A tyrosine on a β-strand was the only aromatic residue in the site examined here, where it lay among small hydrophobic side chains, threonines and many charged groups. The target was a bacterial DUF2283 domain-containing protein, and the binder was a nanobody (VHH) of 125 residues.

Target sequence: MQITYDREVDALYIRFLKATVTTREVAEGIAVDYAADGRVAGIEILDANKRLKDLEVLRHVVFEETGPDTSTPT

Starting nanobody: QVQLVESGGGSVQAGGSLRLSCAASGNTFSIYAMGWFRQGPGKEREGVASIDRGDGITYYTDSVKGRFTISQDNAKNTIYLQMNSLKPEDTAMYFCAGTRSGFFSLIRTSIINYWGRGTQVTVSS

Predicted starting complex, target first:
């Protein structure tokens, strides 16, 4: 996964997959890039400061798996 | 000081093919992505295809997917648009576009830093 922010144009891009894509705007200033099989390959957020309150969060990424822990080792 | 110059436009019957070229000159080192927009009569300028000059990833709109192919020759600072199976709806002025950012969006013109003068493509039935 690659996250790119361009300060000059205030655009945020999240890429999950390197593939030829079809770009579709899903909301004002937000587009999804779809791979040929329909999977999400990327997300474009234009005017990112306007749409996101604090871009400093991009410097600190936390990944958590949530939900019930039902695993009981033997 | 970037110039984008398109060529290859013209008239063709439906079902035909054309290949557009766009050569960049000047401070081309500042261009990270390039692509094509088009504007039909009485319509807004719309994205067609783009290519990231670094990793070569290509982007297309639904209306041209499978018919148009964008490619690049970075040694010549040139991109190409191969247009196959042309339809009358593809009739438009085609503009080369470039960005100083590593990001090129087909949904907005506001992020485009450099524009060519355009080349006309006319597809007759």
């Amino acid at each position: 996964m690659q996250i790119t922010y361009d300060r000059e144009v205030d655009a945020l891009y999240i890429r999950f997959l390197k593939a030829t894509v079809t770009t579709r705007e899903v909301a004002e200033g937000i587009a999804v890039d779809y791979a040929a099989d329909g999977r999400v390959a990327g997300i474009e957020i234009l005017d990112a400061n306007k749409r996101l309150k604090d871009l400093e969060v991009l410097r600190h990424v936390v990944f958590e798996e949530t939900g019930p822990d039902t695993s009981t080792p033997t | 000081q970037v110039q984008l110059v398109e060529s290859g436009g013209g008239s063709v019957q439906a079902g035909g093919s054309l290949r557009l070229s766009c050569a960049a000159s000047g401070n081309t080192f500042s261009i990270y992505a390039m692509g094509w927009f088009r504007q039909g009569p009485g319509k807004e300028r719309e994205g067609v295809a783009s290519i990231d000059r670094g990793d070569g990833i290509t982007y297309y709109t639904d209306s041209v997917k499978g018919r148009f192919t964008i490619s690049q020759d970075n040694a010549k600072n040139t991109i190409y648009l191969q247009m196959n199976s042309l339809k009358p709806e593809d009739t438009a002025m085609y503009f080369c576009a470039g960005t100083r950012s590593g990001f090129f969006s087909l949904i907005r013109t506001s992020i485009i830093n450099y524009w060519g003068r355009g080349t006309q493509v006319t597809v007759s039935s």

All structures and effects on binding were computed, not measured, and may be mistaken. Each step was built on and compared with the best design so far, called the incumbent. Residues were numbered sequentially along each chain, without an antibody numbering scheme.

## Step 1: F103K

Lysine replaced Phe103 in the binder's CDR3. The starting design had no reliable pose on the target, so the phenylalanine had no contacts that could be assigned. The predicted effect was positive, and the variant became the incumbent.

Lys103 lay against the target's Tyr13 and formed salt bridges with its Asp33 and Glu44. Lysine probably suited this spot because its hydrocarbon stem can rest on an aromatic ring while its charged tip reaches neighboring carboxylates.

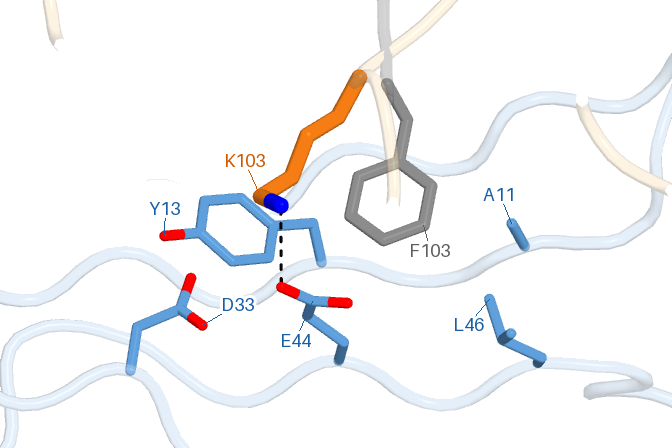
F103K near the target's Tyr13, Asp33 and Glu44, with the old side chain in gray, the new one in orange and target residues in blue. Only one of the repeated predictions is pictured each time, with dashes for its possible hydrogen bonds; some don't hold up in repeat predictions, and the text doesn't count them.

## Step 2: S105N

Ser105 in CDR3, which hydrogen-bonded to the target's Glu44 and rested against its Leu46, became asparagine. The result was a large predicted loss, and serine stayed. The variant could not be placed on the target with confidence. An amide holds its polar atoms differently from a hydroxyl, and may have met Glu44 poorly while bringing extra polarity next to Leu46.

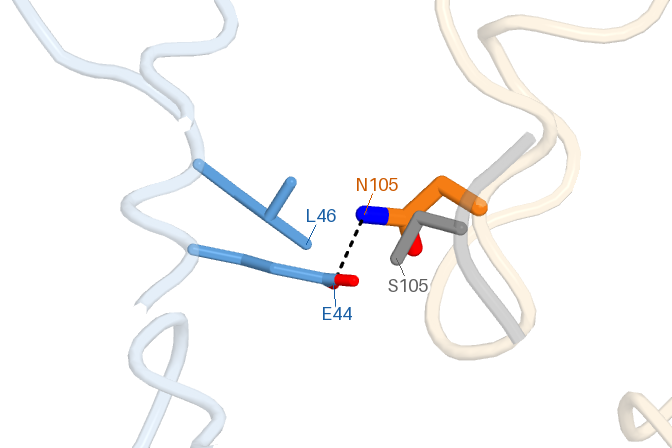
S105N beside the target's Glu44 and Leu46.

## Step 3: I57M

In CDR2, Ile57 leaned on the target's Lys18 and was changed to methionine. The predicted effect was negative, so the mutation was dropped. Met57 still touched Lys18 and also reached the target's Arg15, so the contacts alone did not explain the loss. One possibility was that the stiffer, β-branched isoleucine held this stretch of the binder in a more suitable shape.

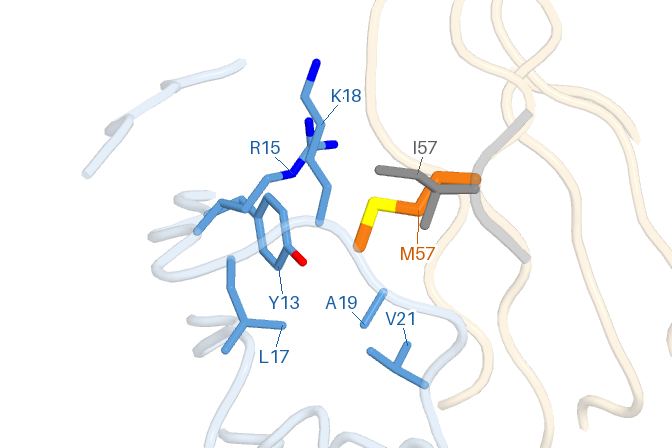
I57M with the target's Arg15, Lys18 and neighboring residues.

## Step 4: K103M

Methionine took the place of the binder's Lys103, which had contacted Tyr13 and paired with Asp33 and Glu44 on the target. A large predicted loss followed, and the incumbent stood. No dependable pose remained. Methionine resembles lysine in length and flexibility but has no charge, which suggested that hydrocarbon packing was not enough beside these acids.

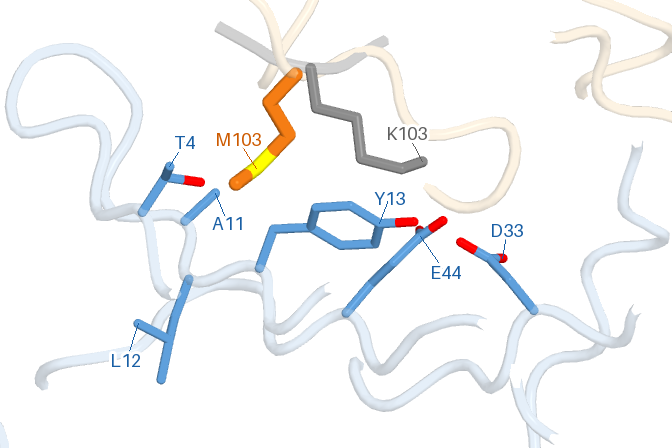
K103M among the target's Tyr13, Asp33 and Glu44.

## Step 5: I57Y

The binder's Ile57, in contact with the target's Lys18, was next mutated to tyrosine. This gave a predicted loss, and isoleucine was retained. The variant's placement was too uncertain to yield contacts. Together with the methionine result, this suggested that the position preferred a compact, branched side chain to a longer or bulkier one.

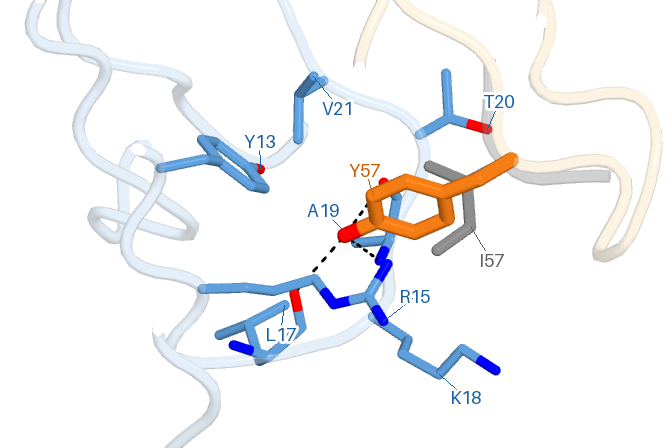
I57Y near the target's Arg15, Lys18 and Val21.

## Step 6: Y59L

Tyr59 in CDR2 hydrogen-bonded to the target's Arg15 and lay against its Val21 and Asp33. When it was changed to leucine, the predicted effect was strongly negative, and the variant was set aside. The nanobody no longer had a well-defined position on the target. A wholly nonpolar, branched side chain may have been a poor match for a spot bordered by charged groups.

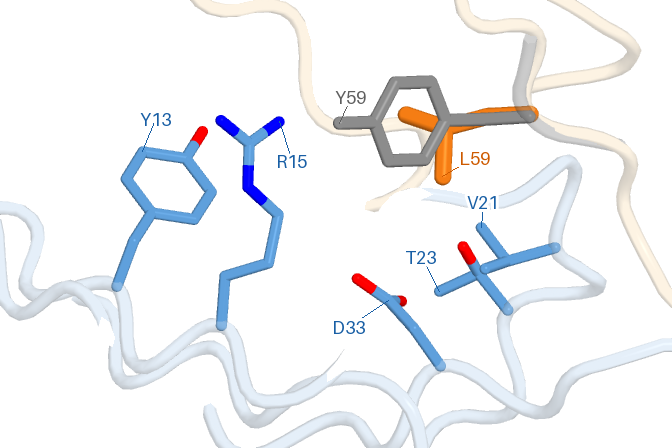
Y59L with the target's Arg15, Val21 and Asp33.

## Step 7: K103T

Threonine was substituted for the binder's Lys103, the partner of the target's Tyr13, Asp33 and Glu44. The predicted loss was large, and lysine stayed. No trustworthy model of the complex emerged. Threonine is polar but short and neutral, and with phenylalanine and methionine also inferior, the simplest reading was that this position needed a positive charge on a long side chain.

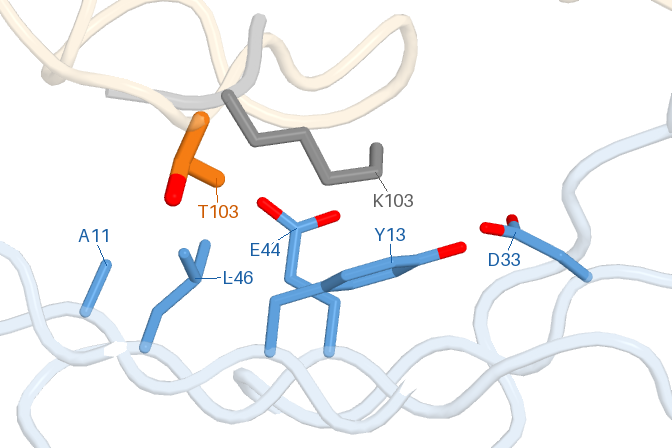
K103T near the target's Tyr13, Asp33 and Glu44.

## Step 8: R108Q

Arg108 in CDR3 became glutamine. The arginine had touched the target's Leu46 and formed a salt bridge with its Asp47, while also sitting near the like charge of its Arg51. The predicted effect was strongly negative, leaving the incumbent in place.

The variant lacked a reliable pose. Any relief from repulsion by Arg51 was apparently outweighed by giving up the salt bridge and the reach of the arginine.

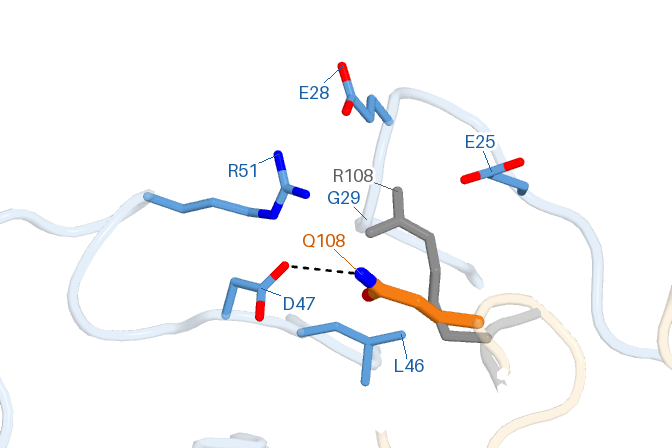
R108Q with the target's Glu25, Leu46, Asp47 and Arg51.

## Step 9: S110D

Ser110 in CDR3, which only grazed the target's Val9, was mutated to aspartate. The step brought a predicted loss and was not carried forward.

Asp110 made no lasting contact with the target. Elsewhere, the binder's Arg100 and Ser101 came to rest against the target's Glu8, while its Lys103 lost the salt bridge to the target's Asp33. Added negative charge near an acidic surface may have shifted the loop, so that the cost appeared away from the mutation.

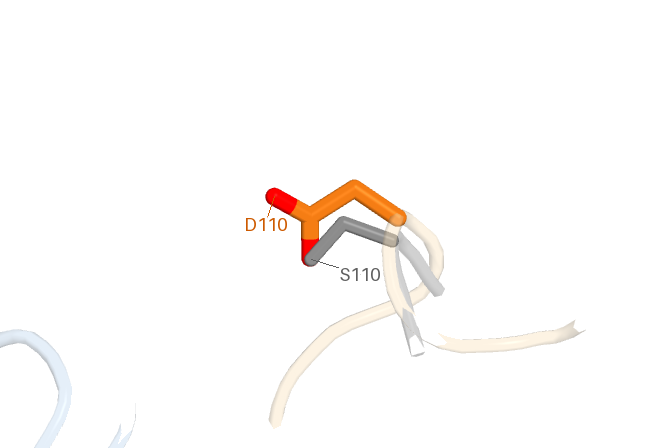
S110D, with no target residue near enough to be drawn.

## Step 10: Y59E/N113S

Tyr59 in CDR2 became glutamate, and Asn113 in CDR3 became serine. On the target, the tyrosine had engaged Arg15, Val21 and Asp33, whereas the asparagine had only brushed Glu8. Together the mutations produced a large predicted loss, and neither was kept.

The pose became unreliable. Glutamate could in principle pair with Arg15, but it may also have been repelled by Asp33. Neither mutation was tried alone, so their shares of the loss remained unknown.

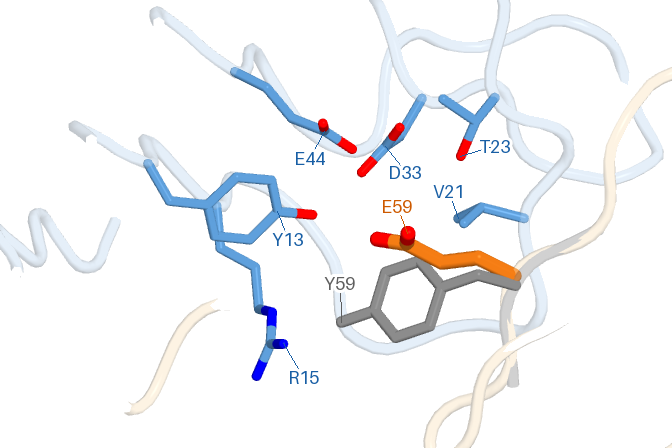
Y59E laid onto the earlier design's pose, with the target's Arg15, Val21 and Asp33.

## Step 11: G102R

Arginine replaced Gly102 in CDR3, whose backbone had hydrogen-bonded to the target's Asp6. The predicted effect was negative, and glycine remained.

Arg102 only skimmed the target's Thr4 and Asp6, and the binder's Ser101 lost its hydrogen bond to the target's Glu8. Placing a positive charge near an acid thus produced no salt bridge. Glycine may have allowed a backbone shape that arginine could not easily adopt.

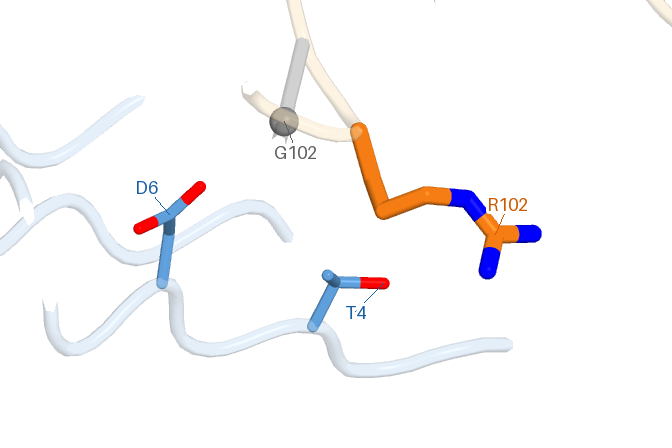
G102R beside the target's Thr4 and Asp6.

## Step 12: D55N/R108G

Asp55 in CDR2, which formed a salt bridge with the target's Arg15, became asparagine. At the same time, glycine replaced the binder's Arg108, which contacted the target's Leu46 and Asp47 near its Arg51. The pair was rejected after a large predicted loss.

No contacts could be read from the uncertain pose. Each mutation removed a charge used in a salt bridge. The earlier R108Q result made the missing arginine a plausible cause, but the cost of D55N could not be separated out.

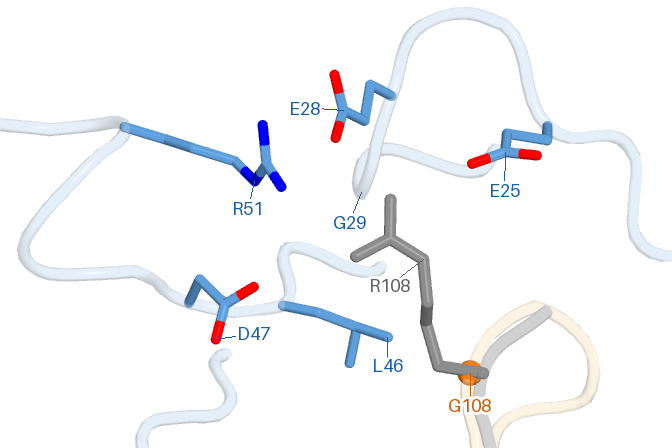
R108G with the target's Glu25, Leu46, Asp47 and Arg51.

## Step 13: S105P/L106R

Adjacent CDR3 residues changed, Ser105 to proline and Leu106 to arginine. The serine had contacted the target's Glu44 and Leu46, and the leucine had made glancing contact with its Thr23. The predicted effect was strongly negative, and the incumbent was unchanged.

The variant found no convincing placement. Proline removes the hydroxyl and constrains the backbone, while arginine puts a charge where a hydrophobic group had been. Either could have disturbed the loop.

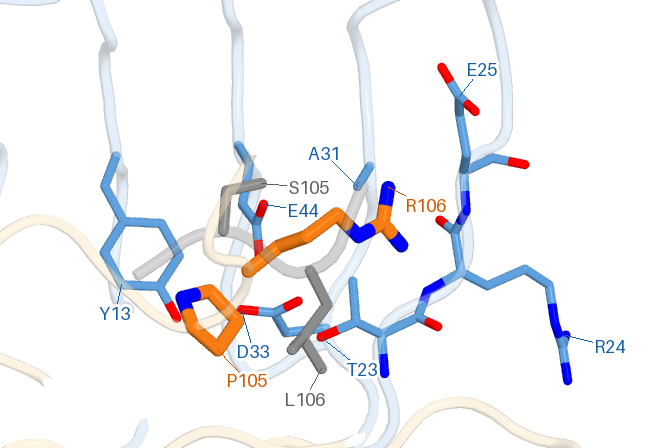
S105P/L106R laid onto the earlier design's pose, with the target's Tyr13, Thr23, Glu25 and Glu44.

## Step 14: T58M

Thr58 in CDR2 was mutated to methionine. It had hydrogen-bonded to the target's Thr20 and paired, backbone to backbone, with its Val21. The outcome was a predicted gain, and the new incumbent carried F103K/T58M.

Met58 kept the backbone bond to Val21 and packed against Thr20 in place of the hydrogen bond. A polar contact that competes with water is often worth little, so the longer side chain's packing may have been more useful.

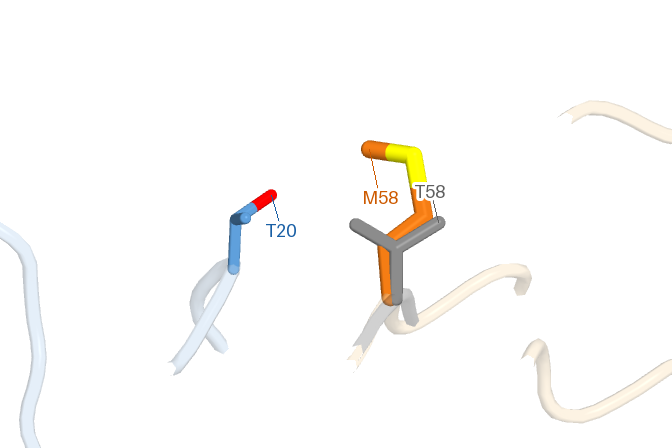
T58M next to the target's Thr20.

## Step 15: S105Y/I111G

In CDR3, Ser105 became tyrosine and Ile111 became glycine. The serine had hydrogen-bonded to the target's Glu44 and touched its Leu46, while the isoleucine had rested on its Val9. The predicted effect was positive, and both mutations joined the incumbent.

Tyr105 spread across the target's Val9, Ala11, Tyr13, Glu44 and Leu46. Gly111 kept only faint contact with Val9, and the binder's Gly102 lost its backbone hydrogen bond to the target's Asp6. The ring plausibly covered a largely hydrophobic patch that serine could not, and glycine may have made room for it. The gain could be credited only to the pair.

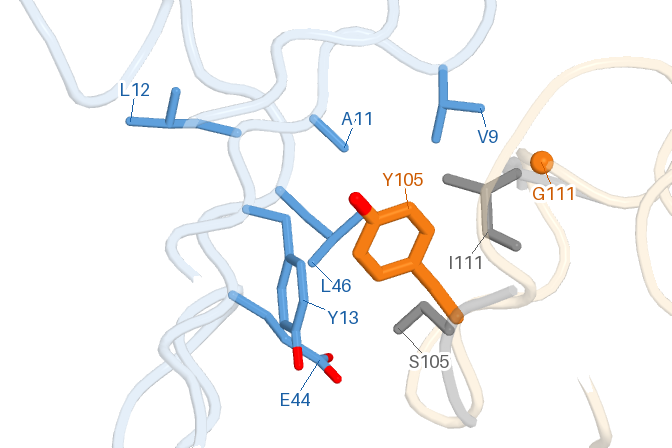
S105Y/I111G with the target's Val9, Ala11, Tyr13, Glu44 and Leu46.

## Step 16: Y59Q

Glutamine replaced the binder's Tyr59, which still hydrogen-bonded to the target's Arg15 and contacted its Val21 and Asp33. The predicted effect was roughly neutral, and the incumbent kept its tyrosine.

Gln59 touched only Val21. The binder's Asp52 and Asp55 also lost their salt bridges to Arg15, and its Ser101 lost the hydrogen bond to the target's Glu8. These contacts did not explain the even result. A neutral polar side chain may have suited the spot better than leucine or glutamate, although those were tried on an earlier incumbent.

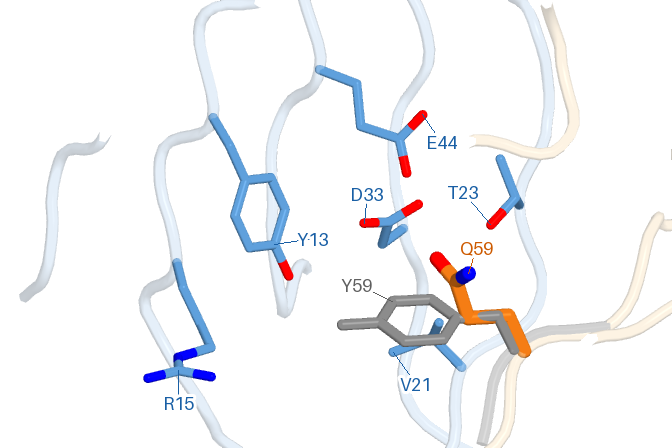
Y59Q near the target's Arg15, Val21 and Asp33.

## Step 17: Y105D

The binder's Tyr105, lying over the target's Val9, Ala11, Tyr13, Glu44 and Leu46, was changed to aspartate. This caused a large predicted loss, so tyrosine was retained. The complex could no longer be modelled with confidence. Aspartate probably left the hydrophobic patch uncovered and brought a negative charge close to Glu44.

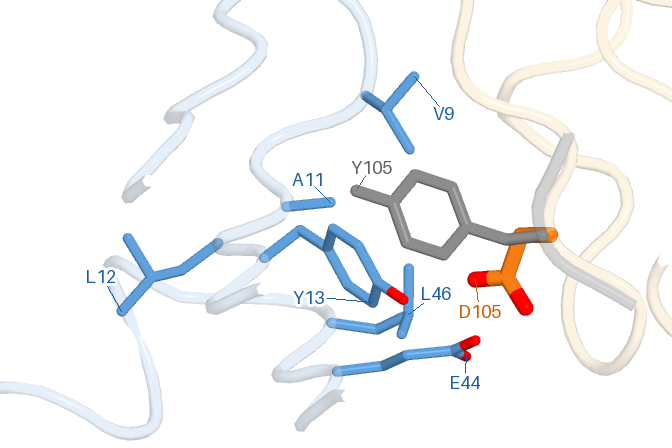
Y105D laid onto the earlier design's pose, with the target's Val9, Ala11, Tyr13, Glu44 and Leu46.

## Step 18: S110M

The binder's Ser110, in marginal contact with the target's Val9, became methionine. Predicted binding was essentially unchanged, and the mutation was not adopted. Met110 merely brushed the target's Val9 and Asp47. The position seemed to lie at the rim of the interface, where a larger neutral side chain was tolerated but had little to grip.

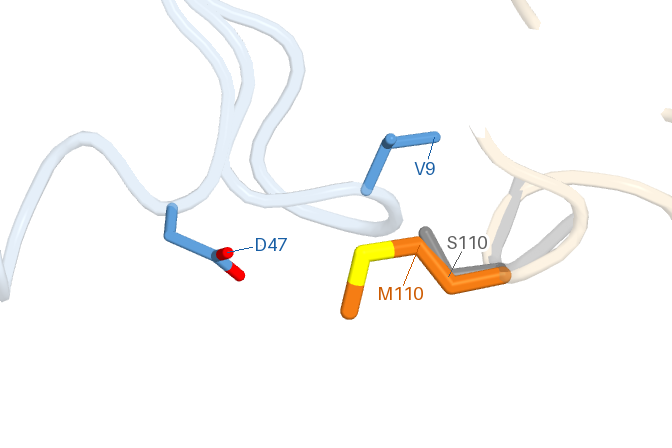
S110M beside the target's Val9 and Asp47.

## The resulting design

The best design overall came from step 15 and carried F103K/T58M/S105Y/I111G. It represented a large predicted gain over the start, although confidence in its modelled interface was only moderate.

Final nanobody: QVQLVESGGGSVQAGGSLRLSCAASGNTFSIYAMGWFRQGPGKEREGVASIDRGDGIMYYTDSVKGRFTISQDNAKNTIYLQMNSLKPEDTAMYFCAGTRSGKFYLIRTSGINYWGRGTQVTVSS

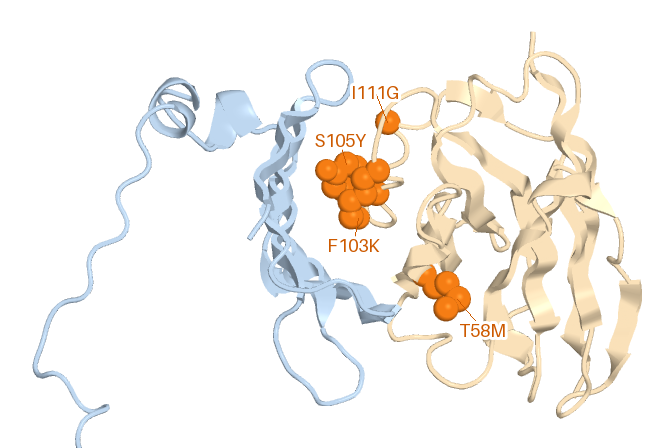
The whole final complex, with the target in pale blue, the binder in pale orange and the side chains that differ from the start as orange spheres.

## What the target wanted from a binder

In CDR3, the predictions favored long, positive side chains around an aromatic one. Lys103 lay on the target's Tyr13 and, in the final model, paired with its Glu44. Arg108 rested on the target's Leu46 and ended up paired with Glu25 in place of Asp47. Between them in sequence, Tyr105, introduced together with Gly111, covered the hydrophobic patch. The binder's Arg100 and Ser101 held the target's Glu8, and its Ile107 contacted the target's Glu25, Gly29, Ala31 and Leu46, though these binder positions were never varied.

In CDR2 and the adjoining framework, the models favored backbone pairing of Met58 and Tyr60 along the target strand bearing Val21 and Thr23. Binder position 57 did best with isoleucine, 58 with methionine, and 59 with tyrosine or glutamine. Here the binder supplied the acids, with Asp52 and Asp55 facing the target's Arg15 and Asp62 facing its Arg24, though none was tested alone.

The predictions argued against removing the binder's positive charge at 103 or 108, placing asparagine or aspartate at 105, and adding an acid at 110. They also disfavored leucine at 59, longer side chains at 57 and arginine in place of Gly102.